# Design review: a nanobody against a Paenibacillus LytTR-type protein

The target was an HTH LytTR-type domain-containing protein from Paenibacillus, and the sequence used may be a single domain of it.

Target sequence: MSYLSVTGNADGSAGIITVDFQDILFLKSNTNESQSILVHTRGGIYYIMGLLRYWVKALNSSGCHFSIVDRGTAVNIDNVARLDRGFKVAYFNNPSDPSSQNCTIAYHRYRLVEKELTMINPDIVIG

Starting nanobody (VHH) sequence: EVQLVESGGGLVQAGGSLRLSCVASGIDVRSRGLAWYRQPPGNERDWVATINKRYIDYADSVKGRFTVSRDNAKNTLYLQMNSLEPEDTATYYCWDYRSRIWGQGTLVTVSS

Predicted structure:
């Protein structure tokens, strides 16, 4: 069981908390703040500093299955519930919930991403 | 623990056929994305074929000659290789995408 130390806001002033790897849904680079990454979790959005590729490598070397699916976006494959082929979107929780968290998949890479994700997580629903 | 054990390699003349087996333990081949790779002598490992419950894909160099399949009852992945060429000479490896575990490999030598 492994944990990631994150902060409650981008500048660190809200302090440090820990999140369980299995609660992380996806990581997204903060386009307005260099070397800031949004950590989307079941319990909220938190922050880490660094580069997306660095953290994806670190998490994967620690037993996770993250994949970069779009510029600045990496998904925790174990938490992907559904892939929508039409809109090229990954959903992480109840897909019928209109507030359900999701992220886009690069259009030109969608077929490769779908293959990769389903090779690792066979429970993903395609539709 | 995940283990993959390849077998069925050997010496075969060009134009011949060979079937490789990859027996899995610690996983269910029915539910996993699995692949065959090969490493020619002195070269990098090259992707050969991939299979899961939705997809089967082949490298262009083997398409139409090689067939991947599964026997779920034996928890075994197969690679049927037909019309073998000397360029197919390599050590063949089984790969599990989720665990990132390789098998030990089985050597295939194709003589002219």
């Amino acid at each position: 069981m492994s944990y990631l130390s994150v902060t409650g806001n981008a500048d660190g002033s809200a302090g440090i908390i820990t999140v369980d790897f299995q609660d992380i849904l996806f990581l997204k680079s903060n386009t307005n703040e260099s070397q800031s990454i949004l950590v989307h979790t079941r319990g909220g959005i938190y922050y880490i500093m660094g580069l997306l590729r660095y953290w994806v490598k670190a998490l994967n070397s620690s037993g996770c299955h993250f994949s970069i699916v779009d510029r600045g976006t990496a998904v925790n494959i174990d938490n992907v519930a559904r892939l929508d082929r039409g809109f090229k979107v990954a959903y992480f929780n109840n897909p019928s919930d209109p507030s359900s968290q999701n992220c886009t998949i690069a259009y030109h890479r969608y077929r490769l991403v779908e293959k990769e994700l389903t090779m690792i997580n066979p429970d993903i629903v395609i539709g | 623990e995940v283990q993959l054990v390849e077998s069925g390699g050997g010496l075969v003349q060009a134009g011949g056929s060979l079937r490789l087996s990859c027996v899995a333990s610690g996983i269910d081949v029915r539910s996993r994305g699995l692949a065959w790779y090969r490493q020619p002598p002195g070269n990098e490992r090259d992707w050969v074929a991939t299979i899961n419950k939705r997809y089967i894909d082949y490298a262009d160099s083997v398409k139409g000659r090689f067939t991947v399949s599964r026997d779920n009852a034996k928890n075994t992945l197969y690679l049927q290789m037909n019309s073998l060429e000397p360029e197919d000479t390599a050590t063949y490896y089984c790969w599990d995408y989720r665990s990132r575990i390789w098998g030990q490999g089985t050597l295939v030598t194709v003589s002219s």

The site combined a helix bearing E114, K115, T118, M119 and I120, the following loop through I126, and a neighboring patch around H65 and D78. In the starting design, the binder's CDR2 lay along the helix and loop, CDR1 touched target M119 and P122, and CDR3 reached from the helix to the H65 patch.

Residues are numbered sequentially along each chain, without an antibody numbering scheme. Every structure and binding outcome described here was predicted by computer, and none was measured.

## 1. K53R and R98L

Pairing K53R in CDR2 with R98L in CDR3 was far inferior to the starting baseline by the score. Binder K53 had contacted target P122, while R98 had formed a salt bridge with target D78 and engaged H65 and I120. Leucine cannot keep that charge pair, but the variant could not be placed reliably, and neither mutation could be blamed alone.

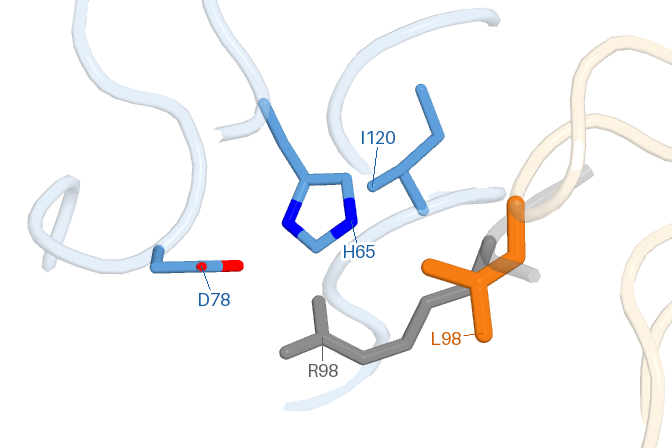
R98L near target H65, D78 and I120, with the old side chain gray, the new one orange and target residues blue. In every panel, a dashed line is a polar contact in that particular model; a bond that most other predictions lack is treated as absent in the text.

## 2. R32L

The CDR1 mutation R32L was predicted to destabilize the complex greatly. Binder R32 had made no consistent contact with the target, and the variant had no dependable binding mode, so the contacts did not explain the loss.

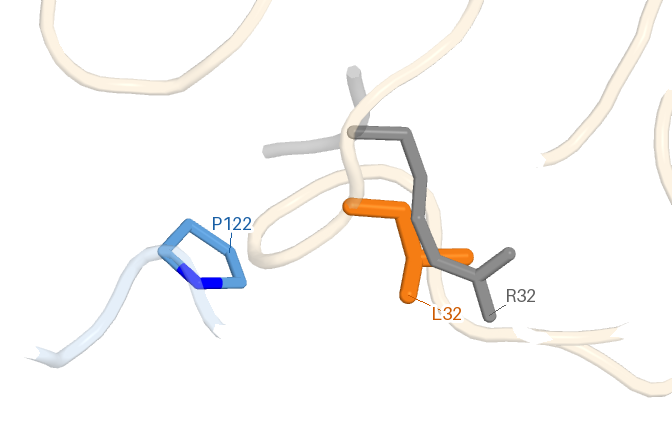
R32L shown with target P122.

## 3. Y97H

Y97H, in CDR3, came out far behind in the prediction. The tyrosine had rested against target M119, and with histidine the binder's placement became uncertain. A more polar ring may have been a poor partner for methionine.

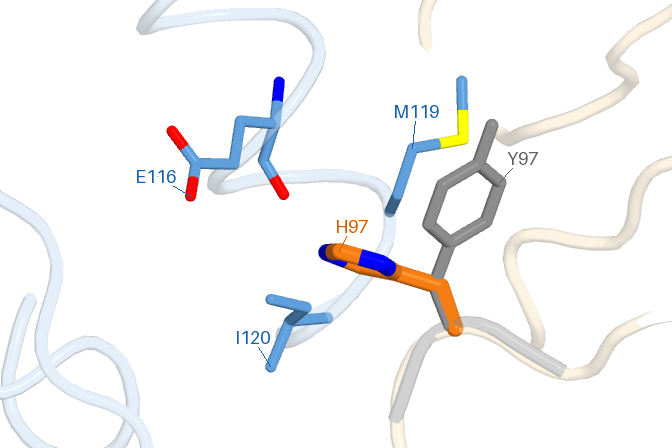
Y97H overlaid on the earlier design's pose, with target E116, M119 and I120.

## 4. R98F

Predicted affinity fell sharply with R98F. The binder's arginine had paired with target D78 and hydrogen-bonded to the I120 backbone, neither of which a phenylalanine side chain can do. No credible pose emerged, suggesting that nonpolar bulk alone did not suit this patch.

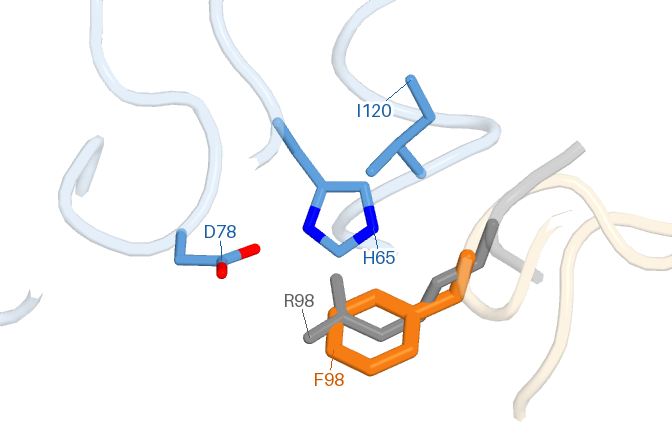
R98F beside target H65, D78 and I120.

## 5. T50N

T50N, in CDR2, was computed to be favorable and became the baseline. Both threonine and asparagine lay against target M119. The mutation replaced a branched side chain with a longer polar amide, but the contacts at this stage did not account for the gain.

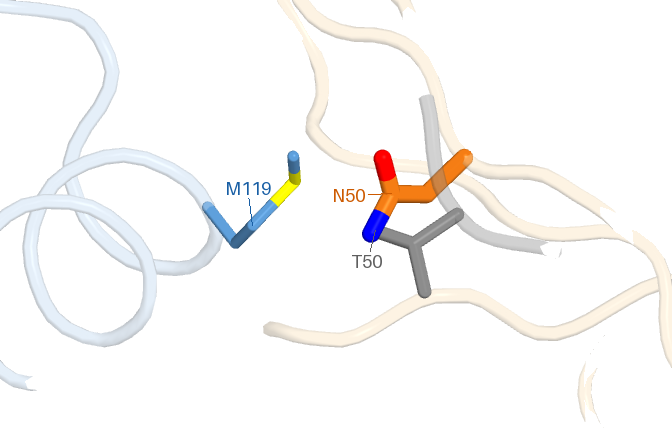
T50N next to target M119.

## 6. S31R and Y97K

Together, S31R in CDR1 and Y97K in CDR3 were predicted to destabilize the complex severely. Binder S31 had touched target P122, and Y97 had touched M119. The variant's orientation was unresolved. Positive charge beside these nonpolar residues may have been costly, though the effects could not be separated.

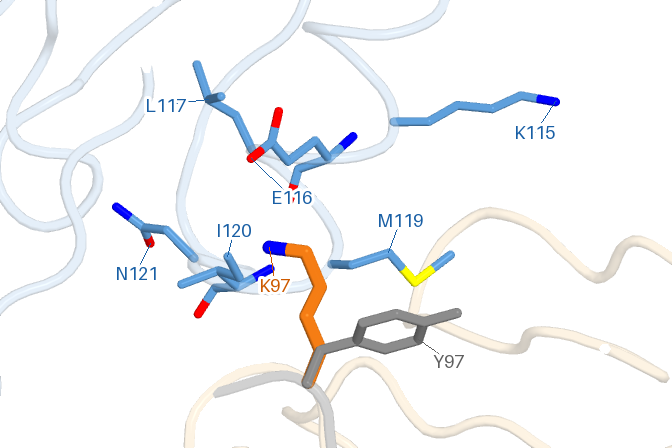
Y97K laid onto the earlier pose, with target residues K115 through N121.

## 7. G33F and Y97F

The variant carrying G33F and Y97F came out far behind the baseline in the prediction. Binder G33, in CDR1, had only grazed target M119, while Y97 had packed against it. No reliable complex was modelled. A ring in place of glycine could have crowded the interface, but losing the tyrosine hydroxyl could also have mattered.

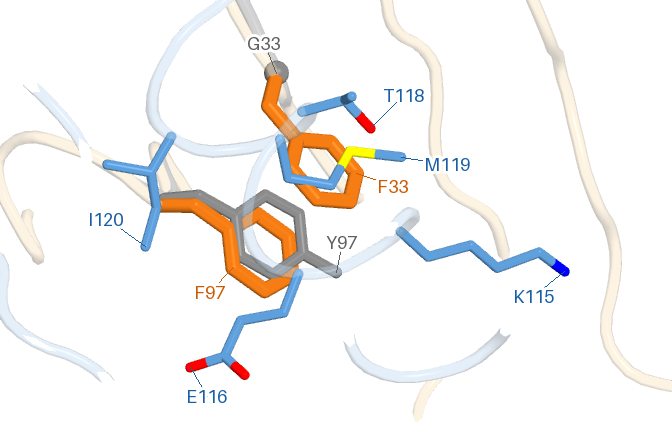
Y97F and G33F superimposed on the earlier pose, near target T118, M119 and I120.

## 8. D57P

D57P, in CDR2, was computed to be highly unfavorable. The aspartate had formed a salt bridge with target K115, and the variant had no well-defined pose. Proline removed the negative charge, a likely cost, and may also have strained the backbone.

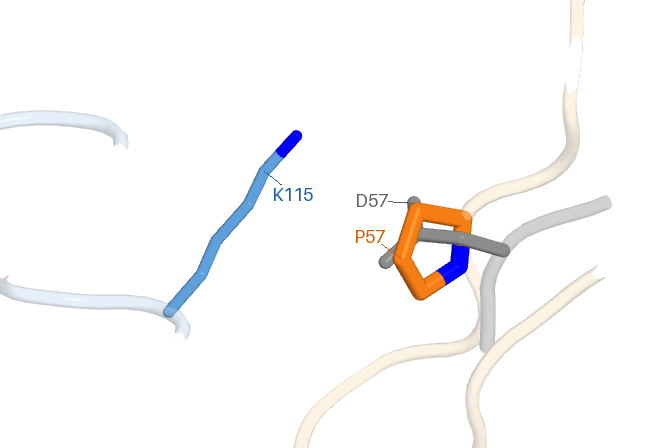
D57P shown with target K115.

## 9. R54Y

Predicted affinity rose with R54Y in CDR2, and the mutation joined T50N in the baseline. The arginine had leaned on target I126. Tyrosine kept that contact, added packing against T118 and hydrogen-bonded to the backbone of I124 and I126. These gains apparently outweighed the packing lost between binder K53 and target P122, and between binder R98 and target H65.

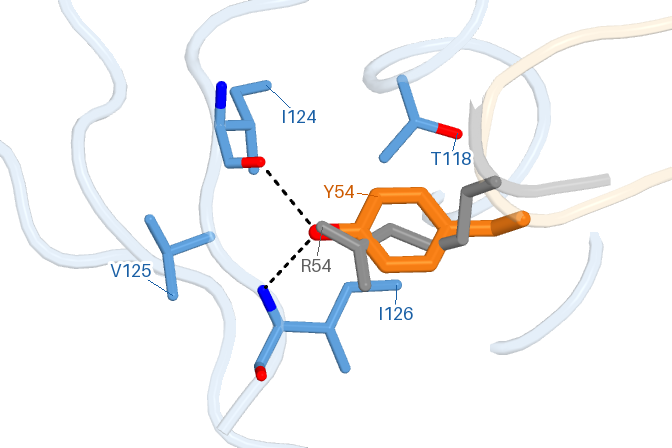
R54Y among target T118, I124, V125 and I126.

## 10. Y55E and Y97M

Combining Y55E in CDR2 with Y97M was far inferior by the score. Binder Y55 had hydrogen-bonded to target E114 and lain against E114 and K115, while Y97 had contacted M119 and I120. The variant could not be positioned with confidence. Repulsion between the new glutamate and target E114 was plausible, but Y97M may have contributed.

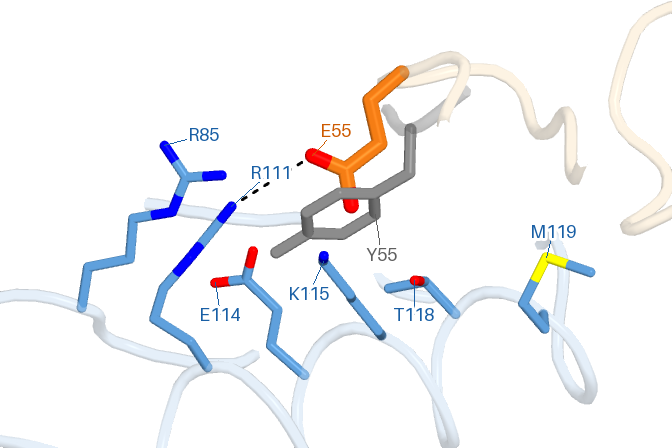
Y55E with target residues including R111, E114, K115 and T118.

## 11. D57Y

D57Y was predicted to destabilize the complex substantially. The binder still adopted a defined pose, with the tyrosine against target K115 and M119, but the salt bridge to K115 was gone. Taken with D57P, this suggested that the charge was worth more than added packing.

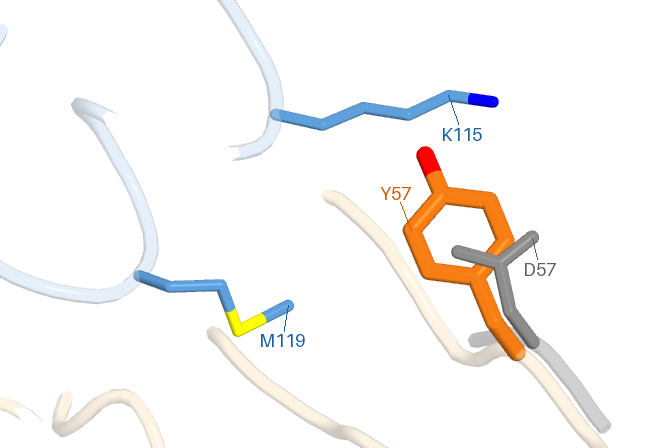
D57Y beside target K115 and M119.

## 12. R98G

With R98G, predicted affinity fell steeply. Glycine removed the side chain that had reached target D78 and the I120 backbone, and no trustworthy pose remained. Extra flexibility in CDR3 may have compounded the loss.

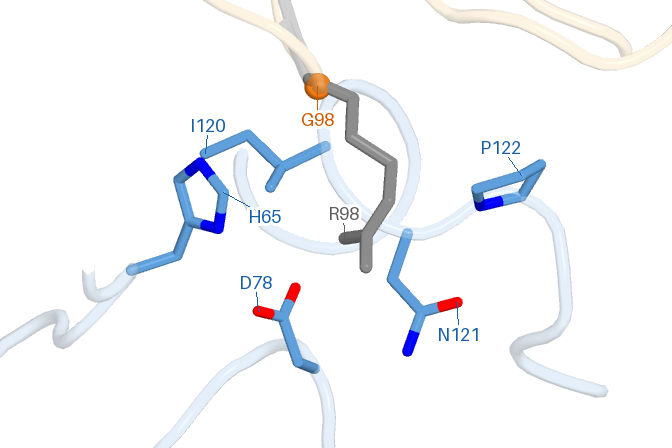
R98G with target H65, D78 and I120 through P122.

## 13. N52P

The CDR2 mutation N52P came out far behind in the prediction. The asparagine had hydrogen-bonded to both the side chain and backbone of target T118 while resting on M119. Proline cannot donate hydrogen bonds, which may explain why the variant found no clear binding mode.

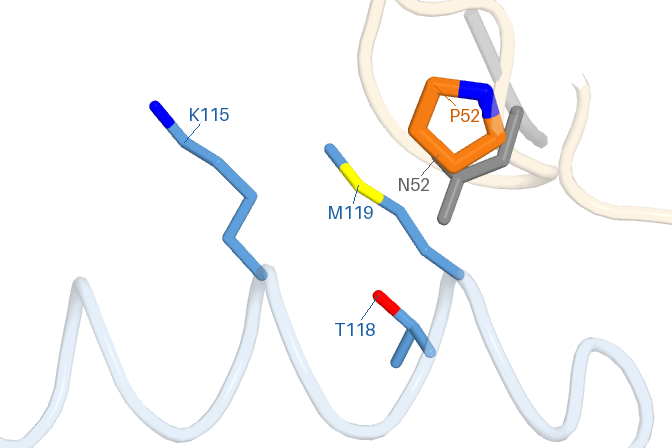
N52P near target K115, T118 and M119.

## 14. Y97V

Y97V was about level with the baseline by the score and was not carried forward. Valine kept the contact with target M119 but not I120. Binder N52 gained packing on target T118, while binder R98 lost its hydrogen bond to H65, and R100 lost those to the N60 and C64 backbones. An aromatic ring therefore appeared dispensable at position 97.

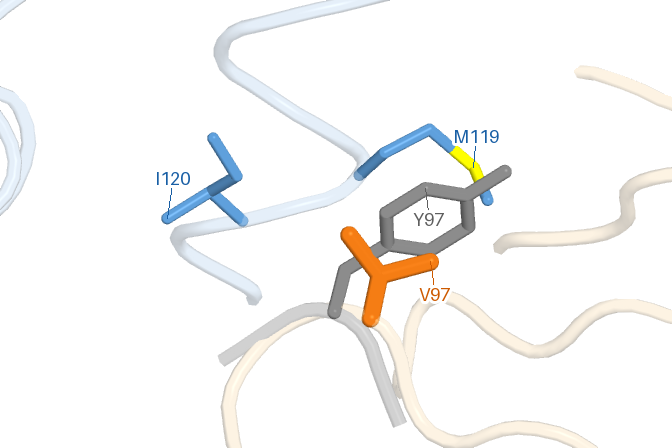
Y97V next to target M119 and I120.

## 15. S31N and K53S

S31N with K53S was superior by the score, and both entered the baseline. Binder residue 31 only brushed target P122 before and after, and residue 53 had no persistent contact in either form. Binder R98 regained its packing against target H65. The benefit may thus have been indirect, and it could not be assigned to either mutation.

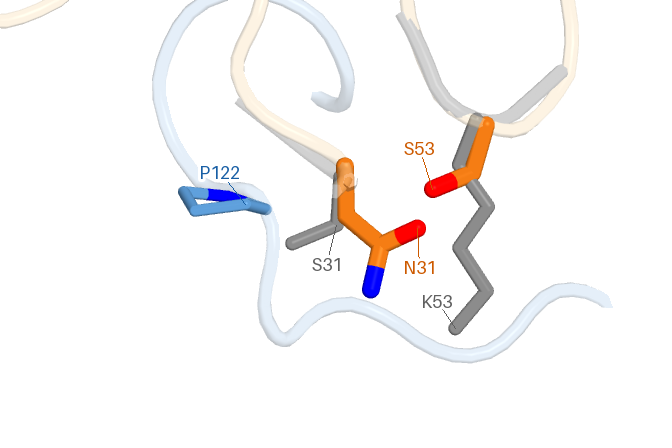
S31N and K53S shown with target P122.

## 16. N52I

N52I was computed to be strongly unfavorable. Isoleucine is close to asparagine in size but cannot reproduce its hydrogen bonds to target T118, and the binder's position became uncertain. As with proline, the missing amide was the likely cause.

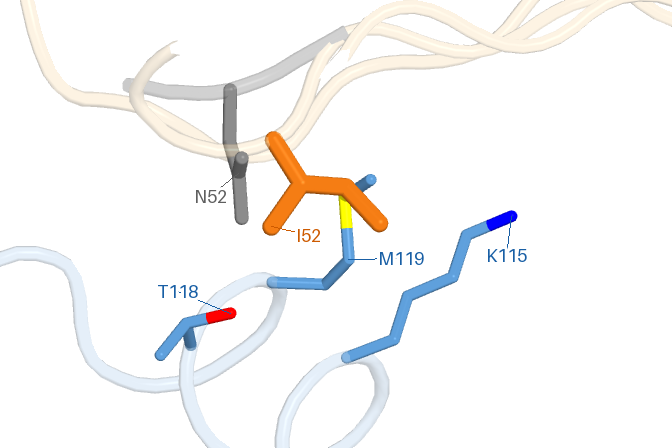
N52I overlaid on the earlier pose, with target K115, T118 and M119.

## 17. N50F

Predicted affinity fell markedly with N50F. In this baseline, binder N50 hydrogen-bonded to target K115 as well as touching M119. Phenylalanine could not supply that bond and may have been too large for the space, although no dependable pose was available to show it.

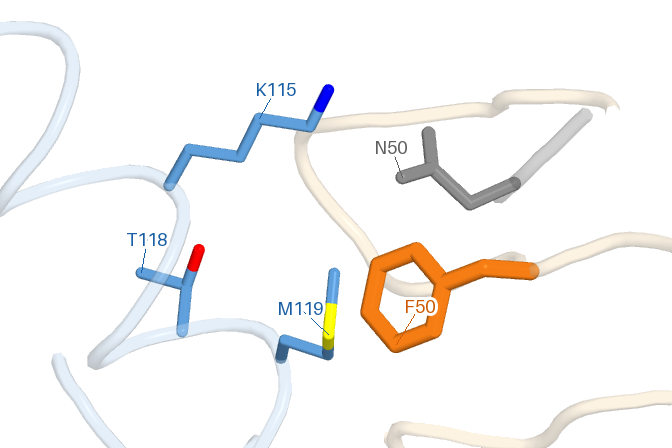
N50F near target K115, T118 and M119.

## 18. R98Y

R98Y came out behind in the prediction. Tyrosine kept the backbone hydrogen bond to target H65 and the packing on H65 and I120, and binder Y97 gained contact with I120. However, packing and a hydrogen bond replaced the salt bridge to target D78, and the bond to the I120 backbone disappeared. The hydroxyl may explain why the loss was milder than with phenylalanine, though the baselines differed.

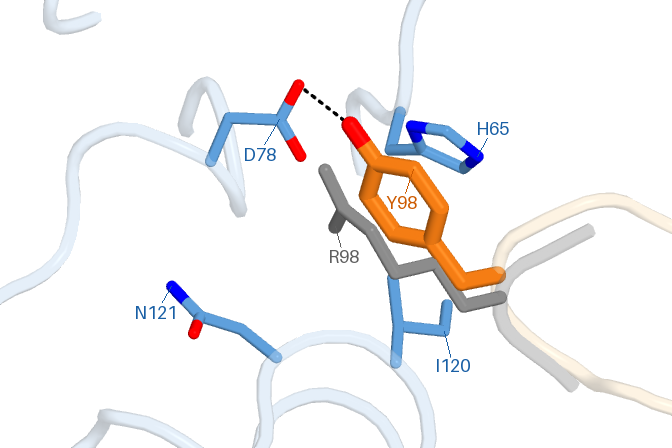
R98Y among target H65, D78, I120 and N121.

## 19. Y54H

Y54H was inferior by the score, so tyrosine stayed. Histidine still lay against target T118 and I126 but made no hydrogen bonds to the I124 and I126 backbone. Its shorter side chain probably could not reach them.

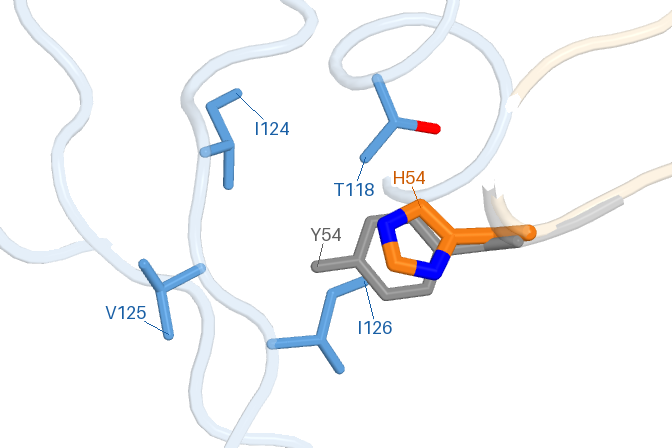
Y54H with target T118, I124, V125 and I126.

## The final design and what the target favors

The best design carried S31N, T50N, K53S and R54Y. It came out far ahead of the start in the prediction, and its interface was modelled with moderate confidence.

Final sequence: EVQLVESGGGLVQAGGSLRLSCVASGIDVRNRGLAWYRQPPGNERDWVANINSYYIDYADSVKGRFTVSRDNAKNTLYLQMNSLEPEDTATYYCWDYRSRIWGQGTLVTVSS

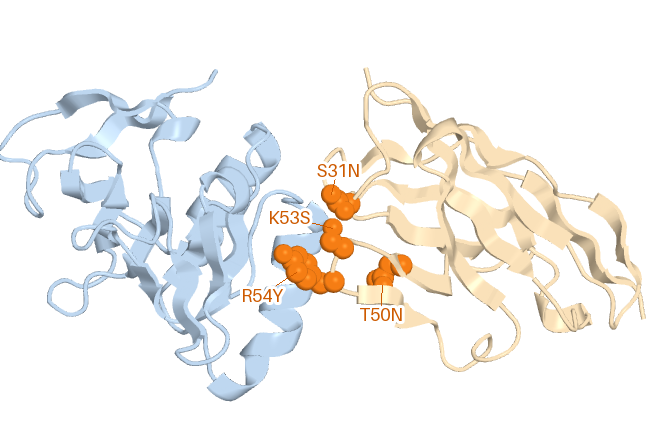
The whole final complex, with the target pale blue, the binder pale orange and side chains that differ from the start as orange spheres.

The predictions favored specific polar contacts arranged around target M119, most of them from CDR2. There the binder did best with asparagine at 50 for target K115, asparagine at 52 for T118, and aspartate at 57 to pair with K115. Tyrosine at 54 combined packing with the reach to bond to the target's terminal backbone. Binder Y55 engaged target E114 and K115, although it was never mutated alone.

In CDR3, the predictions favored arginine at 98, which joined target D78, H65 and I120, while binder R100 added an untested contact with the C64 backbone. Position 97 accepted tyrosine or valine against target M119, but not histidine. Outside the main contacts, binder N31 and S53 were favored as a pair, and R32 was preferred to leucine for reasons the contacts did not reveal.

The changes to avoid, by these predictions, were proline at 52 or 57, a bulky ring at 50, and any exchange of the polar or charged groups at 52, 57 and 98 for packing alone.